Tuning an antibody Fv against a 4-fold beta flower protein

Our target is a 4-fold beta flower protein from Gammaproteobacteria: MAETTLFDGSGAPVAYISDDAESNIYLWSGVAVAYIVDSHIYGFNGKHLGWFDQGIAWDEKGHPVGFVRSVCPKMAKLEPLKKLKKLLKLKSLRKLAPLRPLNKRAVSGWSLEEFLKQGAK

Our starting Fv, numbered sequentially along each chain, is: VH: EVQLQQSGAEVVRSGASVKLSCTASGFSISEAPIHWVKQRPEKGLEWIGWINSAGFTSYVPKFQGKATMTADTSSNTAYLQLSSLTSEDTAVYYCNAVIWKGNIMSSYWGQGTLVTVSA VL: DIVMTQSQKFMSTSVGDRVSITCKASQNVNKEFAWYQQKPGQSPKLMIYSASSRYTGVPDRFTGSGSGTDFTLTISNMQSEDLADYFCQQYGSDIVTFGAGTKLELK

Co-folded model of the target and the binder:
């Protein structure tokens, strides 16, 4: 199964969801910073970042922040070659997820890279 | 087999509206945005815009207000509505689906729908 | 909008020739660029995408080159079935635009 690229709202490739069993999210540098559990996006530091469903990463205010190619609001740009994956850091215990807000149309104030880096150890 | 089947030719009166359809088989329109392209012999190919399964759209400014794109994933069909038709709208209209797997593109075109606007 | 200019509307050629069709973008489009072939009564056919990637089924004699603003489609050993209109396209901005086309015809 091919890995899934996450694009920001401008169509830039920022990260990808690994095809591993843990659905780790890697930056193009090869550093894993987040992962997906039951449609929740958690940082490796245990922070709840948002939700992933219907090909969209939603921030905690319900704004779209990241997109798979098929739902990206802009033309998706060419993907760079992936660097080698770096060793995974140990995942901290997950913090309590907040209640999910209604989905909103306006794109998040977070860049996708900054959004995901909130989860870095 | 992947196909985009477009609705049949239309002859419509100036000032009316028309709604064109583009039905996908062999893939789901949730996999790719659907592009719409207008072609008049003397004007070449003009991109109208695109719509994806999340409802995001982009339109060329001259087509905002003229064209309305919608999609229905349950029928696997994309639509292009053209309003307030004039002779400038007489053209062949194509739908085009572009699917990427990584940096490998697959591109599928409908057969085109001729719209003729009569006075 | 990014204007795509194909400076030659017509090119006369012969079977076996090497043909180069050029296209200039008014702004940098990196490699977000494609070439299409169209024959009368047919839908456009994608030939080259990402500036230099050959689409599935396109013969090796078709080569795309360039990046940024200057792009070339080269047909080596031109065949009679290659007589068609050729359009360039950029998709590097929010608005896709096409060139006006270059028609290859026999001498």
């Amino acid at each position: 199964m091919a890995e899934t690229t996450l694009f920001d709202g401008s169509g830039a490739p920022v990260a990808y969801i690994s095809d591993d069993a843990e659905s780790n999210i890697y930056l193009w540098s090869g550093v894993a910073v987040a992962y997906i559990v039951d449609s929740h996006i958690y940082g490796f530091n245990g922070k709840h970042l948002g939700w992933f469903d219907q090909g969209i990463a939603w921030d905690e205010k319900g704004h779209p922040v990241g997109f798979v190619r098929s739902v990206c609001p802009k033309m998706a740009k060419l993907e760079p070659l992936k660097k080698l994956k770096k060793l995974l850091k140990l995942k901290s215990l997950r913090k309590l997820a907040p209640l999910r807000p209604l989905n909103k149309r306006a794109v998040s104030g977070w860049s996708l890279e900054e959004f995901l880096k909130q989860g870095a150890k | 087999e992947v196909q985009l089947q477009q609705s049949g030719a239309e002859v419509v009166r100036s000032g009316a509206s028309v709604k064109l359809s583009c039905t996908a088989s062999g893939f789901s329109i949730s996999e790719a945005p659907i592009h719409w392209v207008k072609q008049r012999p003397e004007k070449g190919l003009e991109w109208i815009g695109w719509i994806n399964s999340a409802g995001f759209t982009s339109y060329v400014p001259k087509f905002q207000g003229k064209a309305t794109m919608t999609a229905d994933t349950s029928s696997n069909t994309a639509y292009l509505q053209l309003s307030s038709l004039t002779s400038e709208d007489t053209a062949v209209y194509y739908c085009n689906a572009v699917i990427w797997k990584g940096n490998i593109m697959s591109s599928y075109w409908g057969q085109g729908t001729l719209v003729t606007v009569s006075a | 909008d990014i204007v795509m200019t194909q400076s030659q509307k017509f090119m006369s050629t012969s079977v076996g020739d090497r043909v180069s069709i050029t296209c200039k973008a008014s702004q940098n489009v990196n490699k977000e660029f494609a070439w299409y072939q169209q024959k009368p009564g047919q839908s456009p056919k994608l030939m080259i995408y990402s500036a230099s990637s050959r689409y599935t089924g396109v013969p090796d004699r078709f080569t795309g080159s360039g990046s940024g603003t200057d792009f070339t489609l080269t047909i080596s050993n031109m065949q009679s079935e290659d007589l068609a209109d050729y359009f360039c396209q950029q998709y590097g901005s929010d608005i896709v635009t096409f060139g006006a086309g270059t028609k290859l015809e026999l001498k």

Every structure and binding change here comes from computer prediction, not from laboratory measurement.

We begin with VH Asn103Trp, which, if tested, should come out far behind the starting design. In CDR-H3, the asparagine rests against target Glu79 and hydrogen bonds to its backbone. With tryptophan, no reliable complex emerges, perhaps because the large ring cannot fit that close polar contact. The starting design remains the template, our best so far.

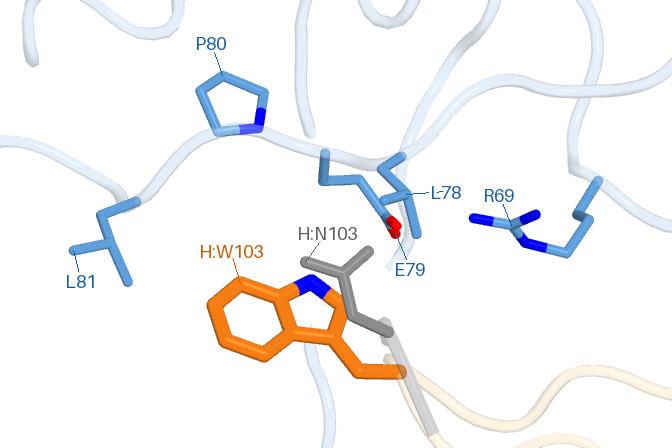
VH Asn103Trp near target Leu78, Glu79 and Pro80, with the old side chain gray, the new one orange and the target blue. Only one of the repeated predictions is pictured each time, with dashes for its possible hydrogen bonds; a bond that most other predictions lack is treated as absent in the text.

Next come VH Ser53Ile, VH Gly102Lys and VL Ser50Gly. As far as predicted binding goes, the set is detrimental. VH Gly102 makes a backbone hydrogen bond to target Arg69, whereas the lysine only grazes target Ala2. The other two positions stay marginal, so the lost bond is a plausible cause.

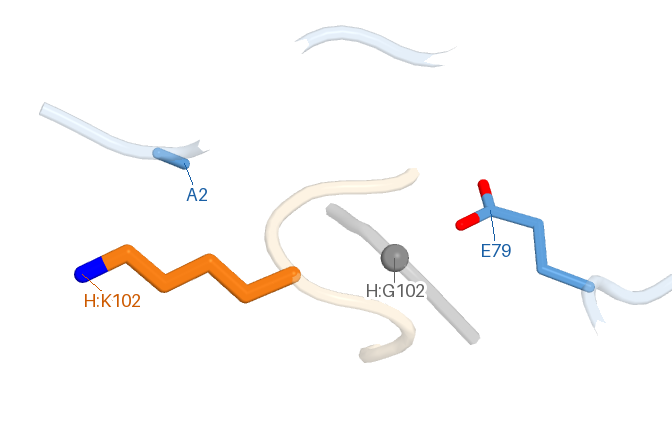
VH Gly102Lys with target Ala2 and Glu79.

For VH Trp100Tyr with VL Gly92Tyr, the forecast is an improvement on the template. The smaller ring at VH 100 keeps target Arg69 but lets go of Leu78. In CDR-L3, where glycine had no lasting contact, VL Tyr92 lies against target Lys77 and adds a backbone hydrogen bond. Aromatic faces suit lysine's long hydrocarbon stem, which may outweigh the loss. Both swaps enter the template.

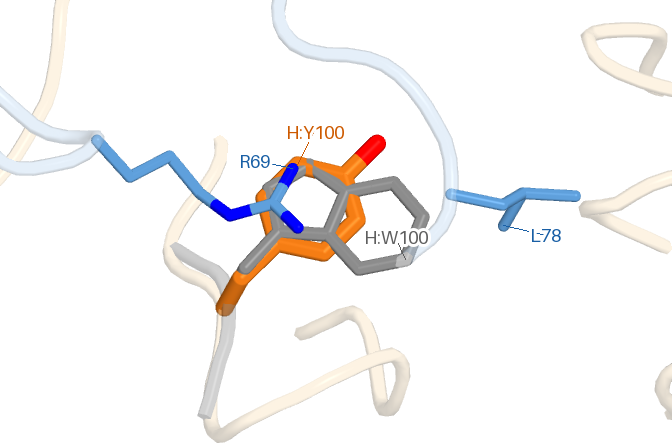
VH Trp100Tyr with target Arg69 and Leu78.

The variant with VH Gly55Ala and VH Asn103Tyr is expected to be less able to bind. The alanine loses glycine's light touch on target Arg105. The tyrosine still meets target Glu79, but gives up Leu78 and shifts the hydrogen bond from the backbone of Glu79 to that of Pro80. VH His35 also leaves target Met75. Again, an aromatic seems a poor substitute for this asparagine.

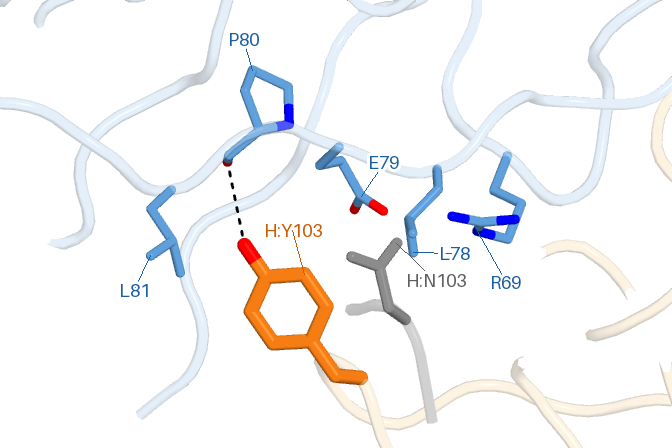
VH Asn103Tyr with target Leu78, Glu79 and Pro80.

Now we assess VH Trp50Val, VH Tyr100Gln and VL Glu32Trp together, and the variant is predicted to bind far less strongly. In the template, VH Trp50 covers target Pro73 and Lys74, VH Tyr100 meets Arg69, and VL Glu32 hydrogen bonds to the backbone of Leu78. With all three replaced, the model cannot place the antibody reliably, and we cannot apportion blame.

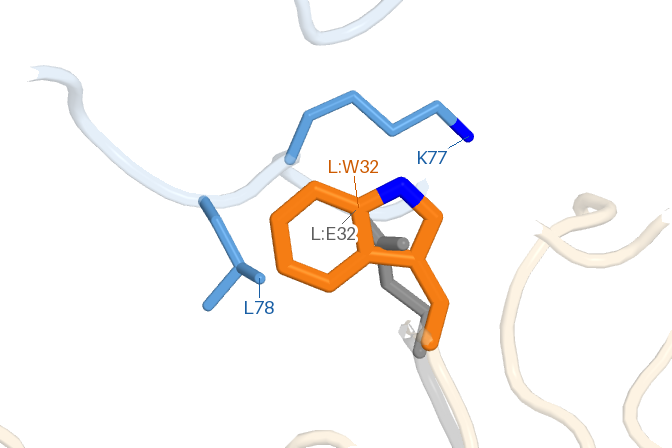
VL Glu32Trp, laid onto the template's pose, with target Lys77 and Leu78.

If VH Tyr100Gly, VL Tyr92Phe and VL Ser93Tyr are tested together, they should fall well behind the template. Glycine removes the ring beside target Arg69, phenylalanine drops the hydroxyl from the ring on Lys77, and a tyrosine replaces a serine that only brushed Met75. No dependable pose results. Stripping VH 100 of its side chain is a likely contributor.

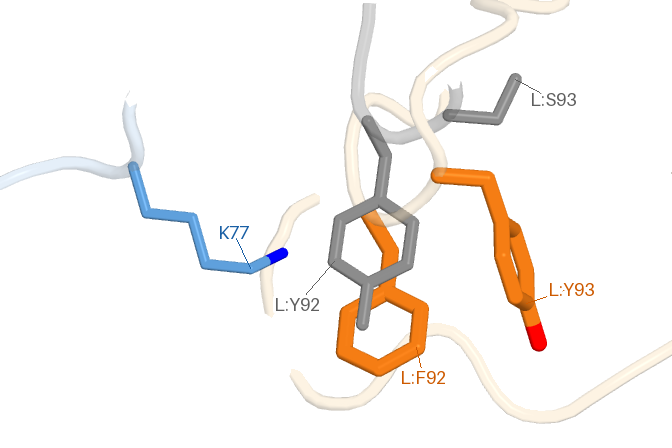
VL Tyr92Phe and VL Ser93Tyr with target Lys77.

The next step combines VH Phe56Trp, VH Tyr100Trp and VL Tyr91Phe, and for predicted binding it is beneficial. In CDR-H2, VH Trp56 keeps target Pro73 and trades Phe67 for Arg105 and Val107, plausibly because its broader ring reaches further. The restored VH Trp100 regains target Leu78 as VH Asn103 releases it, while VL 91 still only skims Met75. Hydrogen bonds appear from the VH Ala54 backbone to target Arg105, and from VL Asp94 to the backbone of target Met75. We carry all three swaps forward.

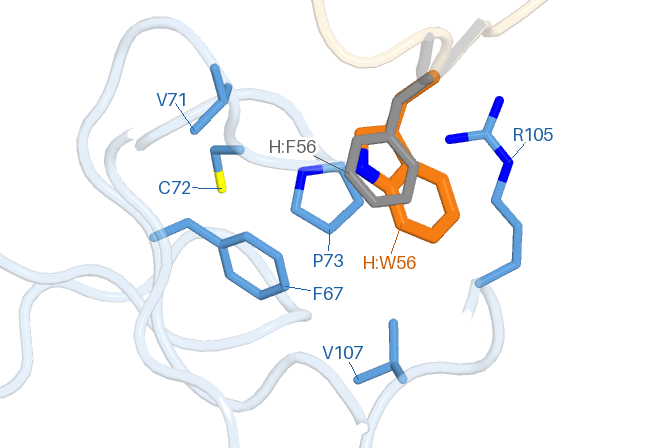
VH Phe56Trp with target Phe67, Pro73, Arg105 and Val107.

For VL Phe91Tyr, VL Tyr92Lys and VL Asp94Phe, the forecast is a large regression, with no trustworthy complex. The aspartate had formed a salt bridge with target Lys74, and the tyrosine had covered Lys77. Removing a negative charge and adding a positive one beside these lysines is probably unfavorable.

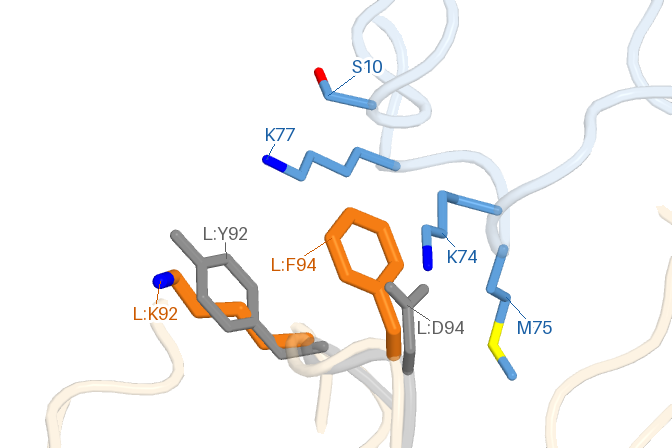
VL Asp94Phe and VL Tyr92Lys with target Lys74, Met75 and Lys77.

Pairing VH Asn52Glu with VH Gly102Asp is expected to leave the antibody much less able to bind. VH Asn52 sits on target Val71 and hydrogen bonds to the backbone of Cys72, while VH Gly102 now only brushes Arg69 and Glu79. The variant has no convincing pose. Glutamate is longer and lacks the amide hydrogen donor, and the aspartate may repel target Glu79.

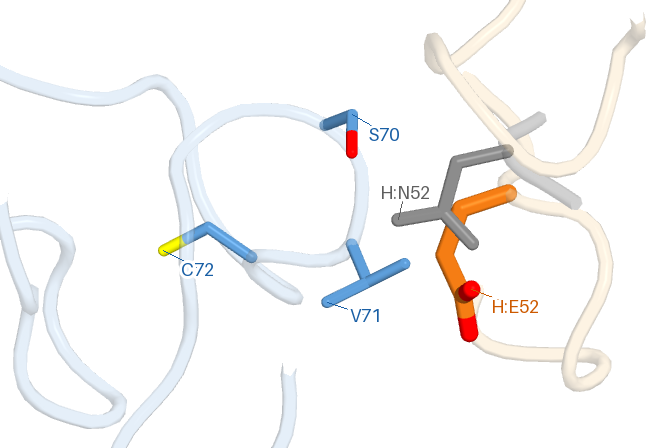
VH Asn52Glu with target Ser70, Val71 and Cys72.

We then assess VH Ala32Gly alone, and it is predicted to bind more strongly. Both residues at this CDR-H1 position only graze target Ser70, so the contacts do not explain the gain. The glycine joins the template.

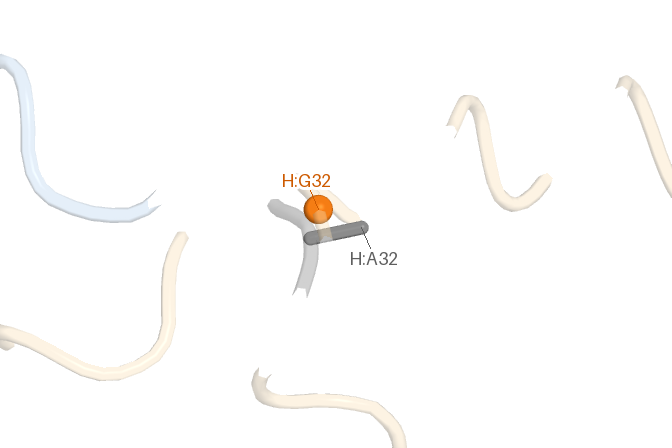
VH Ala32Gly, with no target residue close enough to be drawn.

If we test VL Glu32Val with VL Asp94Trp, the pair should trail the template badly. The glutamate had hydrogen bonded to the backbone of target Leu78, and the aspartate had engaged Lys74 and the backbone of Met75. Without them, no credible pose is found. Hydrophobic side chains presumably cannot stand in for acids along this lysine-rich loop.

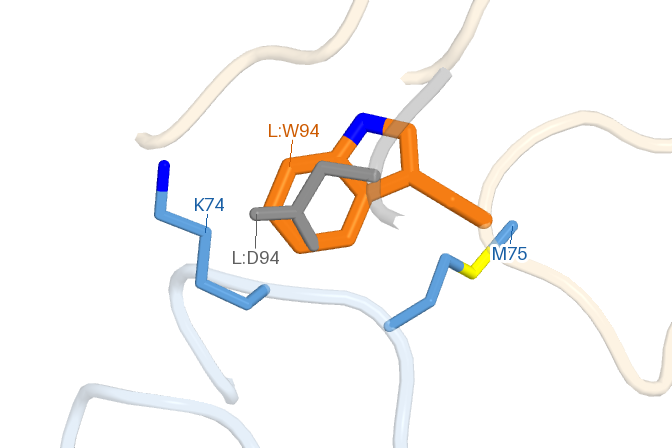
VL Asp94Trp with target Lys74 and Met75.

Take VH Glu31Val, VH Trp56Tyr and VL Glu32Phe: for predicted binding, they are strongly detrimental. VH 31 stays peripheral. VH Tyr56 returns to target Phe67 and Pro73, abandoning Arg105 and Val107. VL Phe32 lies against target Lys77 and Leu78 but cannot make glutamate's hydrogen bond, and VL Tyr92 and VL Asp94 lose their bonds to Lys77 and Met75. A regained bond from VH Gly102 to target Arg69 apparently cannot compensate.

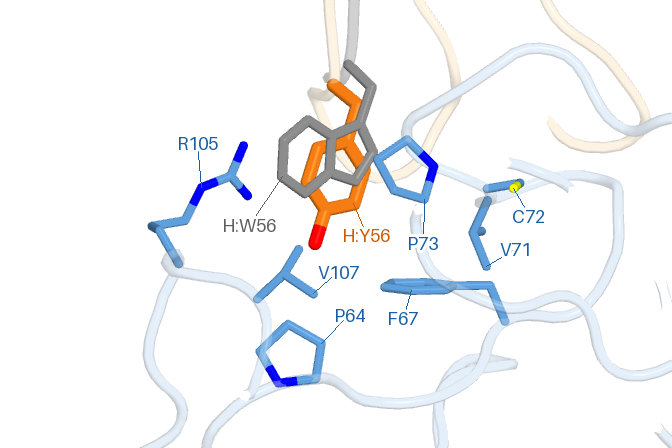
VH Trp56Tyr with target Phe67, Pro73, Arg105 and Val107.

For VH Trp50Phe, VL Lys31Phe and VL Ser50Phe, the forecast is a regression. VH Phe50 keeps target Lys74 but slips from Pro73 to Met75, and VL Phe31 finds no stable partner. VL Phe50 settles on target Leu78, as does VH Asn103, while VH Trp100 and VL Glu32 lose their packing there. VH His35 and VH Asn52 gain contacts, but VL Asp94 loses its bond to target Met75. The new rings seem to reshuffle the interface without strengthening it.

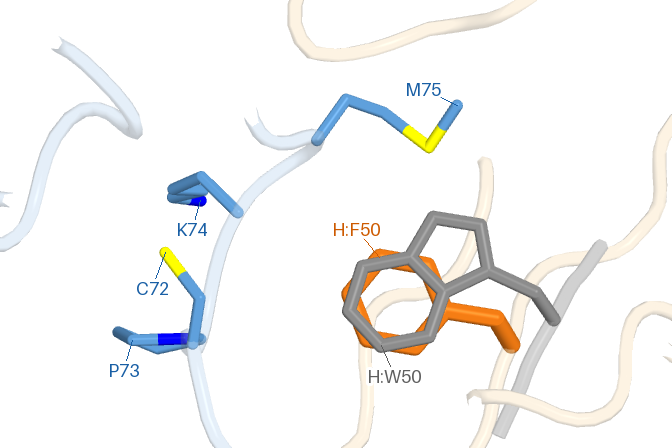
VH Trp50Phe with target Pro73, Lys74 and Met75.

With VH Gly102Trp, VL Ser50Ile and VL Phe91Met, the antibody is expected to be less able to bind. The tryptophan reaches target Ala2, the isoleucine meets Leu78, and the methionine only skims Met75. VL Glu32 picks up target Lys77, but VH Asn103 comes off Glu79 and VL Asp94 loses its salt bridge. Those polar anchors are probably worth more than the added packing.

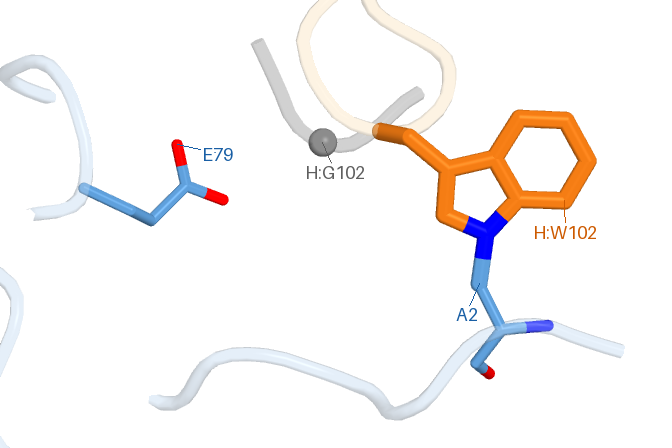
VH Gly102Trp with target Ala2 and Glu79.

Next we assess VH Ser30Thr, VH Pro33Gln and VH Lys101Asp, and this variant is predicted to bind more strongly. The threonine brushes target Ser70 as serine did. The glutamine and aspartate come just within reach of target Met75 and Ala2, where their predecessors had no steady contact. Such faint contacts explain little, though trading lysine for aspartate may suit this basic surface. All three enter the template.

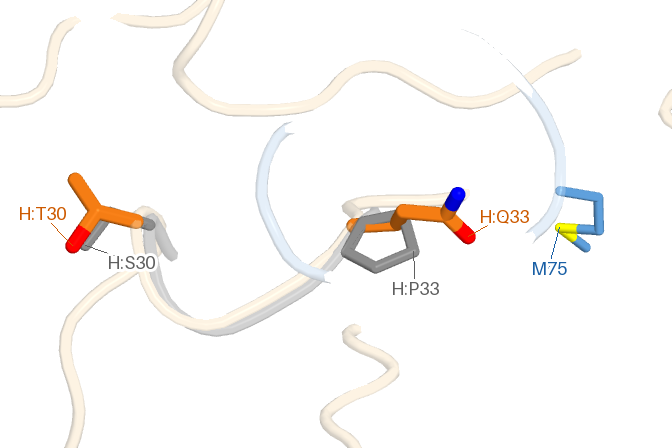
VH Ser30Thr and VH Pro33Gln with target Met75.

If VH Gly32Tyr is tested, it should land far behind the template. Even the faint contact with target Ser70 disappears. With glycine ahead of both alanine and tyrosine, we can infer that bulk here may disturb the loop's shape.

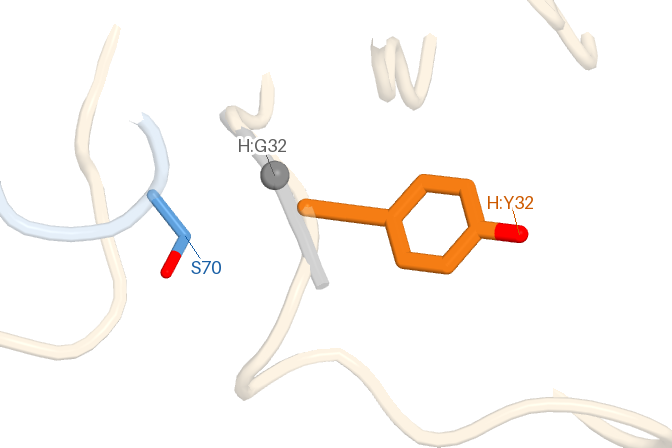
VH Gly32Tyr with target Ser70.

Consider VH Asn52Arg with VH Ser53Gly: for predicted binding, the pair is strongly detrimental. The arginine keeps a hydrogen bond to the backbone of target Cys72 and adds one to Pro73, but leaves Val71. VH 53 stays marginal, and VH Trp47 gains target Met75. However, VH Trp50 comes off target Pro73, and VH Ala54 loses Val71 and Arg105. The long side chain may be displacing its neighbors.

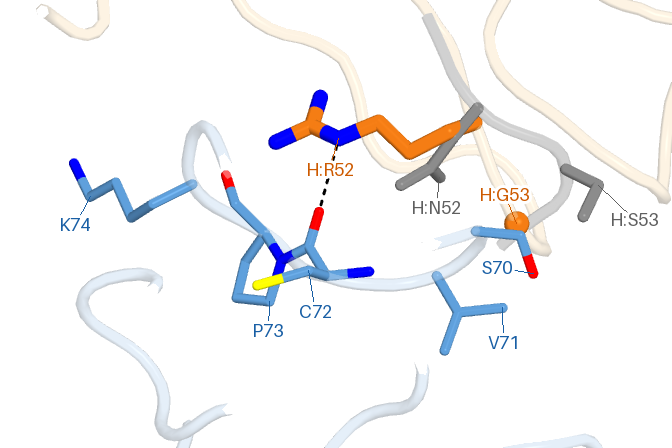
VH Asn52Arg and VH Ser53Gly with target Ser70, Val71, Cys72 and Pro73.

Our best design therefore carries VH Ser30Thr, Ala32Gly, Pro33Gln, Phe56Trp and Lys101Asp, with VL Tyr91Phe and Gly92Tyr. It has a confidently modelled interface and is predicted to bind far better than the starting design.

Its sequence is: VH: EVQLQQSGAEVVRSGASVKLSCTASGFSITEGQIHWVKQRPEKGLEWIGWINSAGWTSYVPKFQGKATMTADTSSNTAYLQLSSLTSEDTAVYYCNAVIWDGNIMSSYWGQGTLVTVSA VL: DIVMTQSQKFMSTSVGDRVSITCKASQNVNKEFAWYQQKPGQSPKLMIYSASSRYTGVPDRFTGSGSGTDFTLTISNMQSEDLADYFCQQFYSDIVTFGAGTKLELK

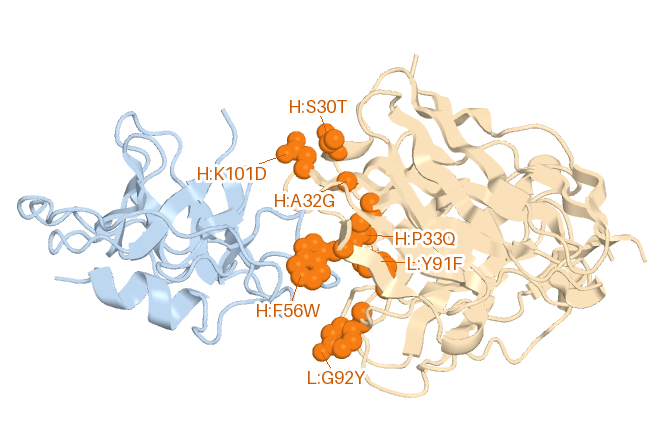
The whole final complex, with the target pale blue, the binder pale orange and side chains that differ from the start as orange spheres.

So what does this target want? The predictions favor broad aromatics along its loop from Arg69 to Glu79: VH Trp50 on Pro73, Lys74 and Met75, VH Trp56 bridging Pro73 to Arg105 and Val107, VH Trp100 on Arg69 and Leu78, and VL Tyr92 on Lys77. Between these, they favor compact amides, VH Asn52 and VH Asn103, bonding to the target backbone at Cys72 and Glu79. They also favor acids, with VL Glu32 at the backbone of target Leu78 and VL Asp94 paired with target Lys74.

The predictions argue for keeping glycine at VH 32, 55 and 102, and against shrinking the aromatics, enlarging the asparagines or making those acids hydrophobic. Most of these swaps came in groups, so the firmest single-position lessons are to keep VH 32 small and to avoid tryptophan at VH 103.